Q: The target is the bacterial flagellar hook-associated protein FlgK: MISSVNSTVSALQAYKTQMAVTSNNVANVNTEGFKKSKASLKEGNNGEVQVDVNRVNTPGHRYQELEDDKLVTKETSNVDLAEEFPQMMTTQHAYEANMKVLQAHDQILGTTLDILG

The starting antibody Fv, numbered sequentially along each chain, is: VH: DVQLQESGPSLVKPSQTLSLTCSVTGDSLTGLDWSWIRKFPGNRLEYMGFVSFTGNTNYNPSLKSRISITRDTSKNQYYLDLNSVTTEDTATYYCANLLLDYWGQGTLVTVSA VL: DIVLTQSPATLSVTPGNSVSLSCRASQSISNYLHWYQQKSHESPRLLIKYAKTLESGIPSRFSGSGSGTDFTLSINSVETEDFGMYFCQQVYTPPSTFGGGTKLEIK

A: Every structure and effect here comes from comparing computed models of the complex, with nothing measured.

Q: Light P94, in CDR-L3, rests against target L81 and F85. What does light P94L do?

A: It brings a large predicted gain and becomes the baseline. Leucine keeps both contacts and reaches target V26, while light V91 picks up target F85 and light T93 meets target A82. The longer side chain probably fills this hydrophobic patch better.

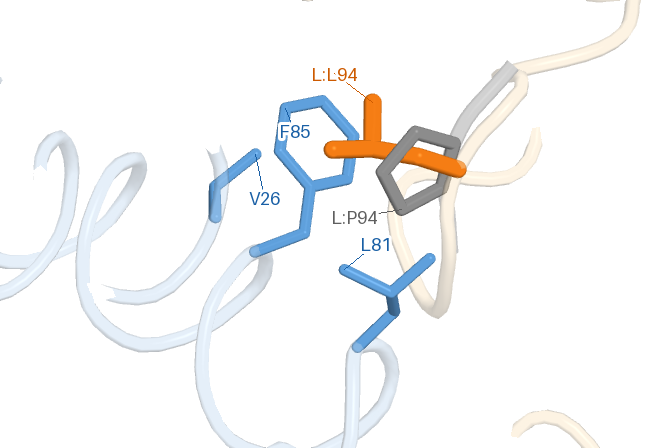
Light P94L beside target V26, L81 and F85, with the old side chain gray, the new one orange and the target's residues blue. Each close-up shows one of several predicted models, with close polar atoms joined by dashes; only those that persist from model to model count as bonds in the text.

Q: Heavy F50 contacts target M88, heavy N97 hydrogen-bonds to target E96, and light Y50 lies against target T90. What about heavy F50M + heavy N97F + light Y50K?

A: The calculation strongly disfavors this candidate and finds no reliable binding arrangement. Two aromatic rings and a hydrogen-bonding side chain go at once, so no single edit can be blamed.

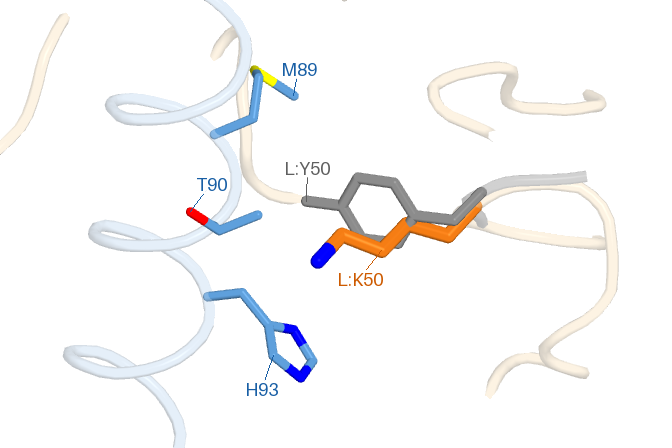
Light Y50K, overlaid on the baseline pose, with target M89, T90 and H93.

Q: Heavy D101, in CDR-H3, sits near target E96, and both are negatively charged. How does heavy D101G fare?

A: Predicted affinity falls sharply, and the antibody's placement becomes uncertain. Removing a repulsion should help, so the contacts don't explain this. Glycine may make the loop too flexible.

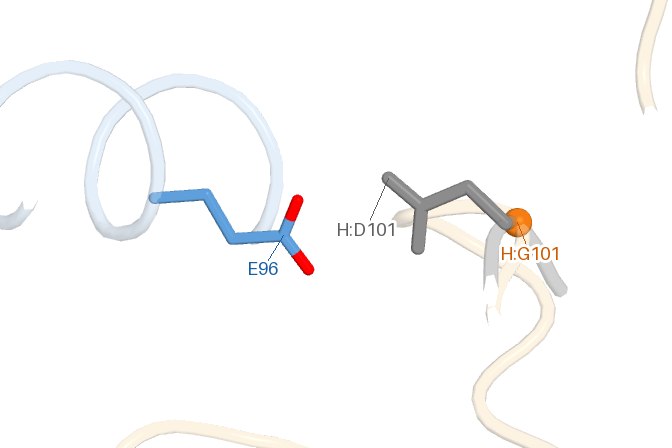
Heavy D101G, overlaid on the baseline pose, with target E96.

Q: Heavy T30, in CDR-H1, only grazes target Y95, E96, M99 and Q103. What happens with heavy T30V?

A: It is predicted to destabilize the complex greatly, leaving no dependable pose. Valine is about the size of threonine, with a methyl in place of the hydroxyl, and such faint contacts offer no clear explanation.

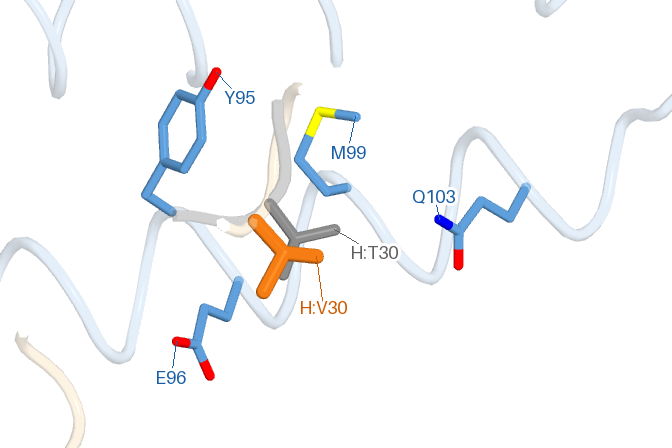
Heavy T30V, overlaid on the baseline pose, with target Y95, E96, M99 and Q103.

Q: Light Y92, in CDR-L3, leans on target A82. What about light Y92F?

A: Predicted affinity is about level, so the baseline stays. Phenylalanine still meets target A82, suggesting that the hydroxyl adds little. Elsewhere, heavy D27 loses its hydrogen bond to target Q103 without evident cost.

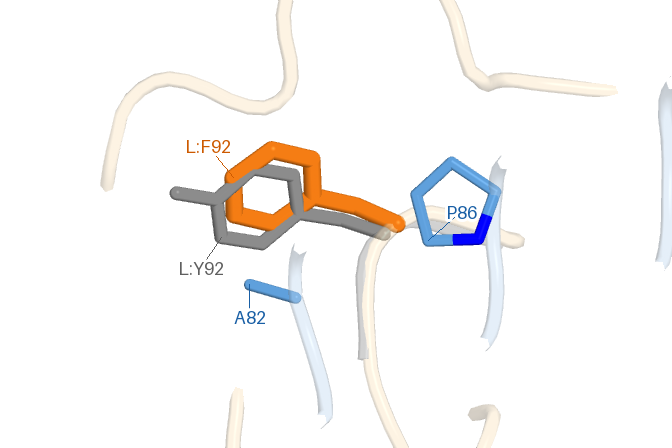
Light Y92F with target A82 and P86.

Q: Light K52, in CDR-L2, has no consistent contact with the target. Does light K52S matter?

A: The calculation is indifferent, and the edit is not kept. Serine makes no lasting contact either, so this position seems to lie outside the interface.

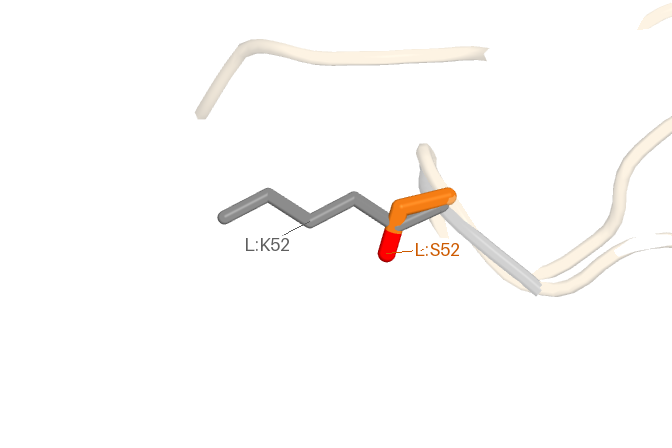
Light K52S, with no target residue near enough to draw.

Q: Heavy L29 contacts target M99 and forms a backbone hydrogen bond with target Y95, heavy T54 touches target A20, and heavy D101 remains near target E96. What about heavy L29V + heavy T54K + heavy D101T?

A: This is a large predicted loss, with no trustworthy pose to inspect. A shortened leucine or a bulky lysine could each disturb the fit. Replacing heavy D101 is also costly on its own with glycine, but these three edits cannot be separated.

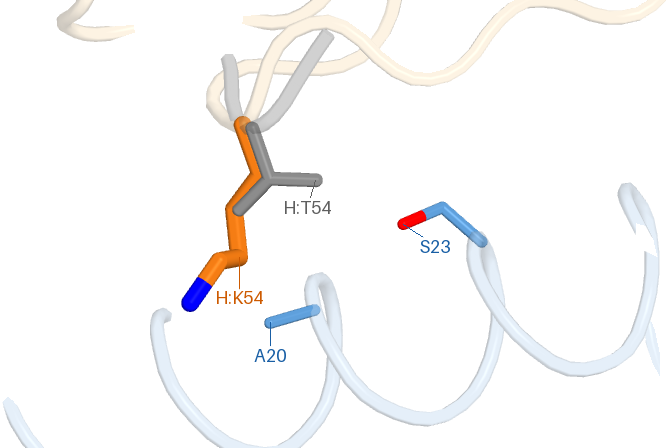
Heavy T54K, overlaid on the baseline pose, with target A20 and S23.

Q: Heavy T30 skims the helix around target E96, heavy N97 hydrogen-bonds to that glutamate, and light V91 sits against target F85 and M89. How does heavy T30R + heavy N97S + light V91Y do?

A: It is predicted to bind far more weakly, and the model settles on no clear arrangement. Tyrosine may crowd the space valine fills, though either heavy edit could also be responsible.

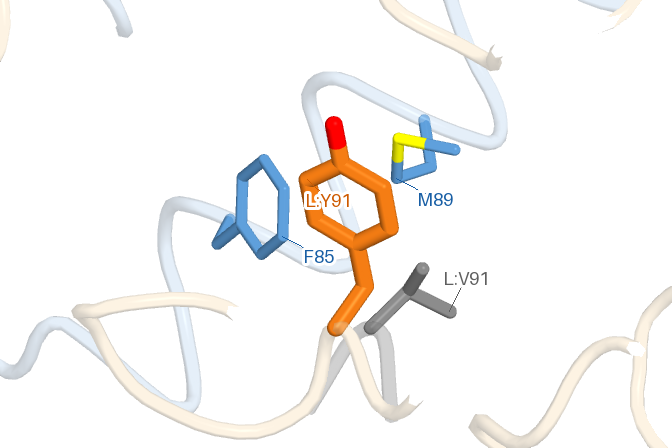
Light V91Y, overlaid on the baseline pose, with target F85 and M89.

Q: Heavy F53, in CDR-H2, covers target K16, M19 and A20. What does heavy F53W do?

A: Predicted binding is essentially unchanged, and phenylalanine stays. Tryptophan still lies against target K16 and A20 and hydrogen-bonds to the K16 backbone, but loses M19. The new bond and the lost packing may cancel.

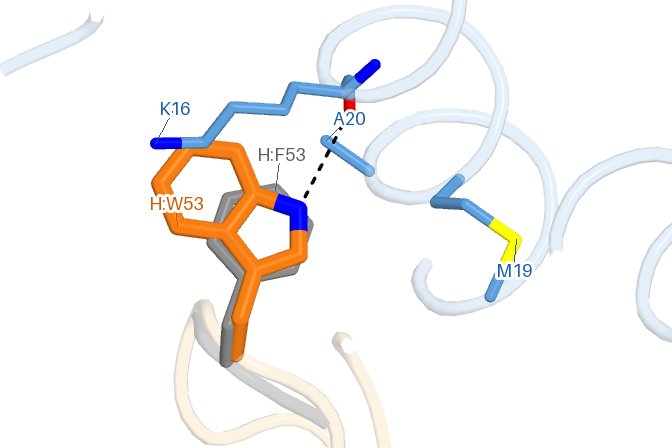
Heavy F53W with target K16, M19 and A20.

Q: Heavy N58, also in CDR-H2, touches target V26. What about heavy N58Y?

A: Predicted affinity rises, and this becomes the baseline. Tyrosine keeps the contact, and its ring probably suits valine better than a polar amide does. Heavy F50 now reaches target V26 too, heavy N56 meets target N24, and light T93 hydrogen-bonds to the backbone of target A82.

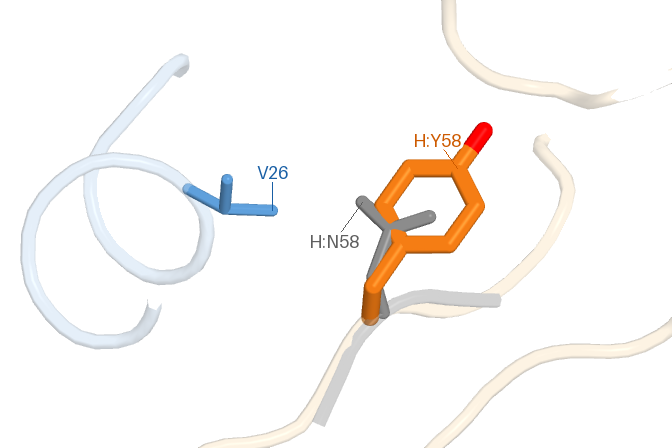
Heavy N58Y with target V26.

Q: Heavy G31, in CDR-H1, makes no lasting target contact. What happens with heavy G31S?

A: There is no real predicted gain or loss, so the baseline stands. Serine brushes target K16, M19 and Y95. Heavy L98, heavy L99 and light Y50 gain contacts with target Q92, E96 and T90, respectively. Meanwhile heavy L32 loses target K16 and M19, and heavy D33 loses M19, so the shifts seem to balance.

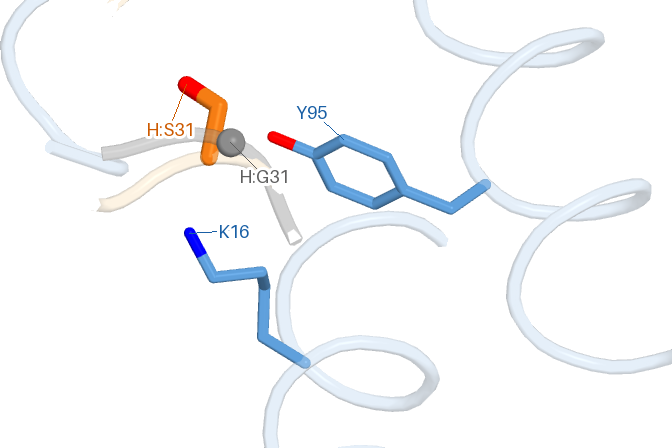
Heavy G31S with target K16 and Y95.

Q: Heavy N56, in CDR-H2, hydrogen-bonds to target S23 and nestles against S23, N24 and A27. How does heavy N56S fare?

A: It is strongly disfavored by the calculation. Serine holds no steady contact, the pose shifts, and light Y50 loses its hydrogen bond and packing with target H93. Serine is probably too short to anchor the loop here.

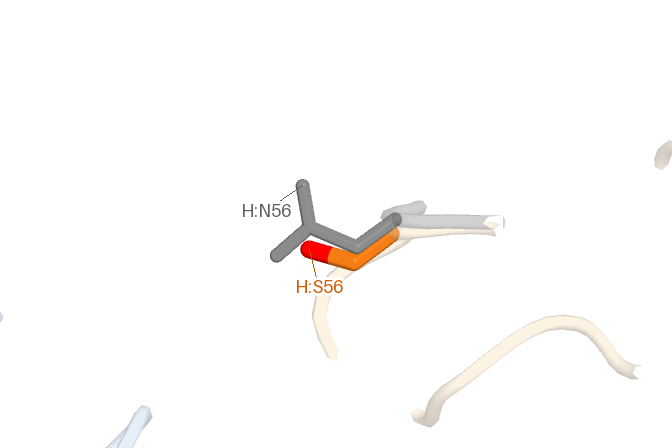
Heavy N56S, with the baseline binder overlaid on the new pose and no target residue near enough to draw.

Q: Heavy G31 has no firm partner, heavy D33 touches target M19, and light S96 touches target F85. What about heavy G31S + heavy D33A + light S96T?

A: The candidate is predicted to stabilize the complex, and all three edits enter the baseline. Heavy S31 and A33 lightly touch target Q92, and light T96 keeps target F85. Heavy T30 gains a backbone hydrogen bond to target Q92 and heavy L98 packs against that glutamine, while light K49 loses target H93. Removing a charge beside methionine or adding a methyl beside phenylalanine could help. Heavy G31S is neutral alone, so the gain likely needs at least one of the others.

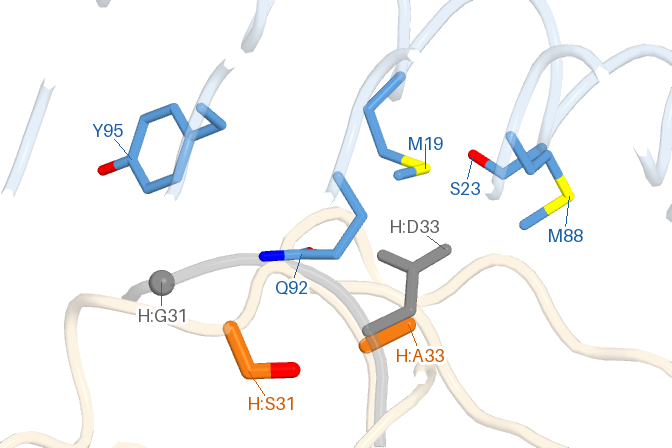
Heavy D33A and heavy G31S with target M19, S23, M88, Q92 and Y95.

Q: Heavy T30 now contacts target M99 besides bonding to Q92, heavy F53 covers target K16, M19 and A20, and light L94 meets target V26, L81 and F85. What about heavy T30I + heavy F53L + light L94V?

A: It is predicted to bind more weakly and is set aside. Heavy I30 keeps the backbone bond but contacts target E96 instead of M99. Heavy L53 merely grazes target K16, light V94 misses target V26, and light V91 loses target F85. Thinner hydrophobic packing plausibly outweighs a new hydrogen bond from heavy S52 to target S23, though no edit is isolated.

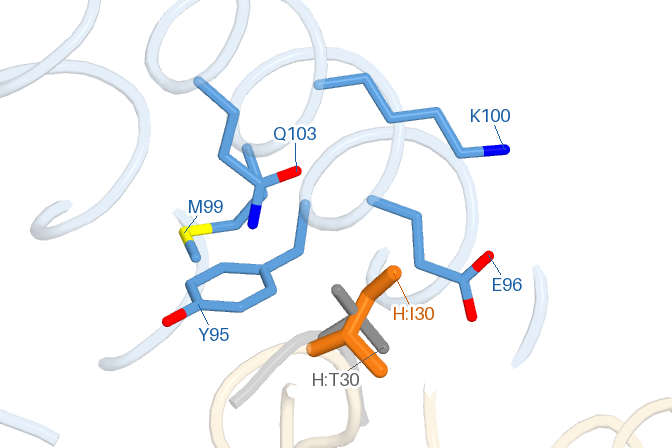
Heavy T30I with target Y95, E96, M99, K100 and Q103.

Q: Heavy S52 just brushes target S23, heavy F53 spans target K16, M19 and A20, and light Y92 rests on target A82. How does heavy S52D + heavy F53G + light Y92D do?

A: Predicted affinity falls steeply. Heavy D52 hydrogen-bonds to target S23, but heavy G53 has no stable contact and light D92 only skims target L81, A82, F85 and P86. Heavy T30 and L32 lose their backbone bonds to target Q92, despite new contacts from heavy S31, L32 and N97. Stripping two aromatic rings from largely nonpolar surfaces is a plausible cause, with each edit's share unknown.

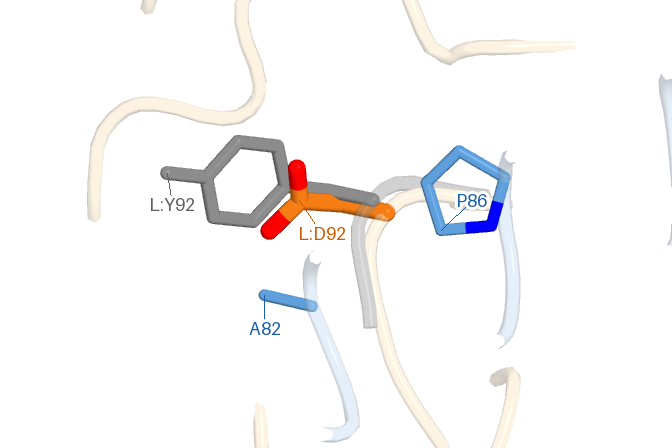
Light Y92D with target A82 and P86.

Q: Heavy N56 still hydrogen-bonds to target S23 and fits against S23, N24 and A27. What does heavy N56D do?

A: Predicted affinity holds steady, so asparagine stays. Aspartate preserves those contacts and adds a hydrogen bond to the backbone of target N24. Taken with the serine result, this suggests that reach and hydrogen bonding matter more here than charge.

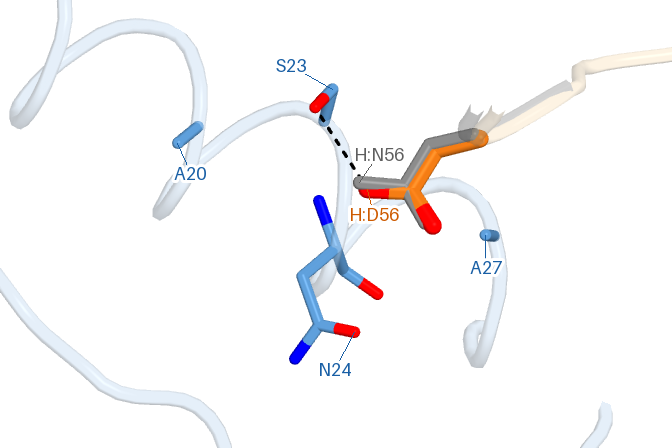
Heavy N56D with target A20, S23, N24 and A27.

Q: Which design comes out best overall?

A: The one carrying heavy G31S + heavy D33A + heavy N58Y + light P94L + light S96T. It has a confidently modelled interface and is predicted to bind far more tightly than the start.

Its sequence is: VH: DVQLQESGPSLVKPSQTLSLTCSVTGDSLTSLAWSWIRKFPGNRLEYMGFVSFTGNTYYNPSLKSRISITRDTSKNQYYLDLNSVTTEDTATYYCANLLLDYWGQGTLVTVSA VL: DIVLTQSPATLSVTPGNSVSLSCRASQSISNYLHWYQQKSHESPRLLIKYAKTLESGIPSRFSGSGSGTDFTLSINSVETEDFGMYFCQQVYTLPTTFGGGTKLEIK

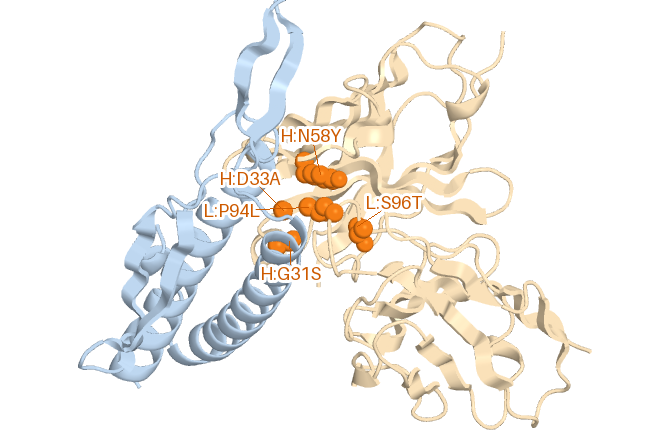
The whole final complex, with the target pale blue, the binder pale orange and side chains that differ from the start as orange spheres.

Q: What does this target want from a binder?

A: The predictions favor broad nonpolar coverage of its helices. Around target V26, L81 and F85, they prefer leucine at light 94 and tyrosine at heavy 58. Heavy F50, L98 and L99 and light V91 cover target M88 and M89 between them. An aromatic ring suits heavy 53, over target K16 and A20, and light 92, beside target A82. Alanine at heavy 33 and threonine at light 96 are favored as part of a group.

The modelled polar anchors are asparagine or aspartate at heavy 56 against target S23, light Y50 against target H93, and the CDR-H1 backbone against target Q92 and Y95.

The calculation argues against serine at heavy 56, valine at heavy 30 and glycine at heavy 101, despite the like charge near that last position. Combinations that remove interface aromatics also fare poorly, and an extra hydrogen bond is not predicted to bring a gain when packing is lost with it.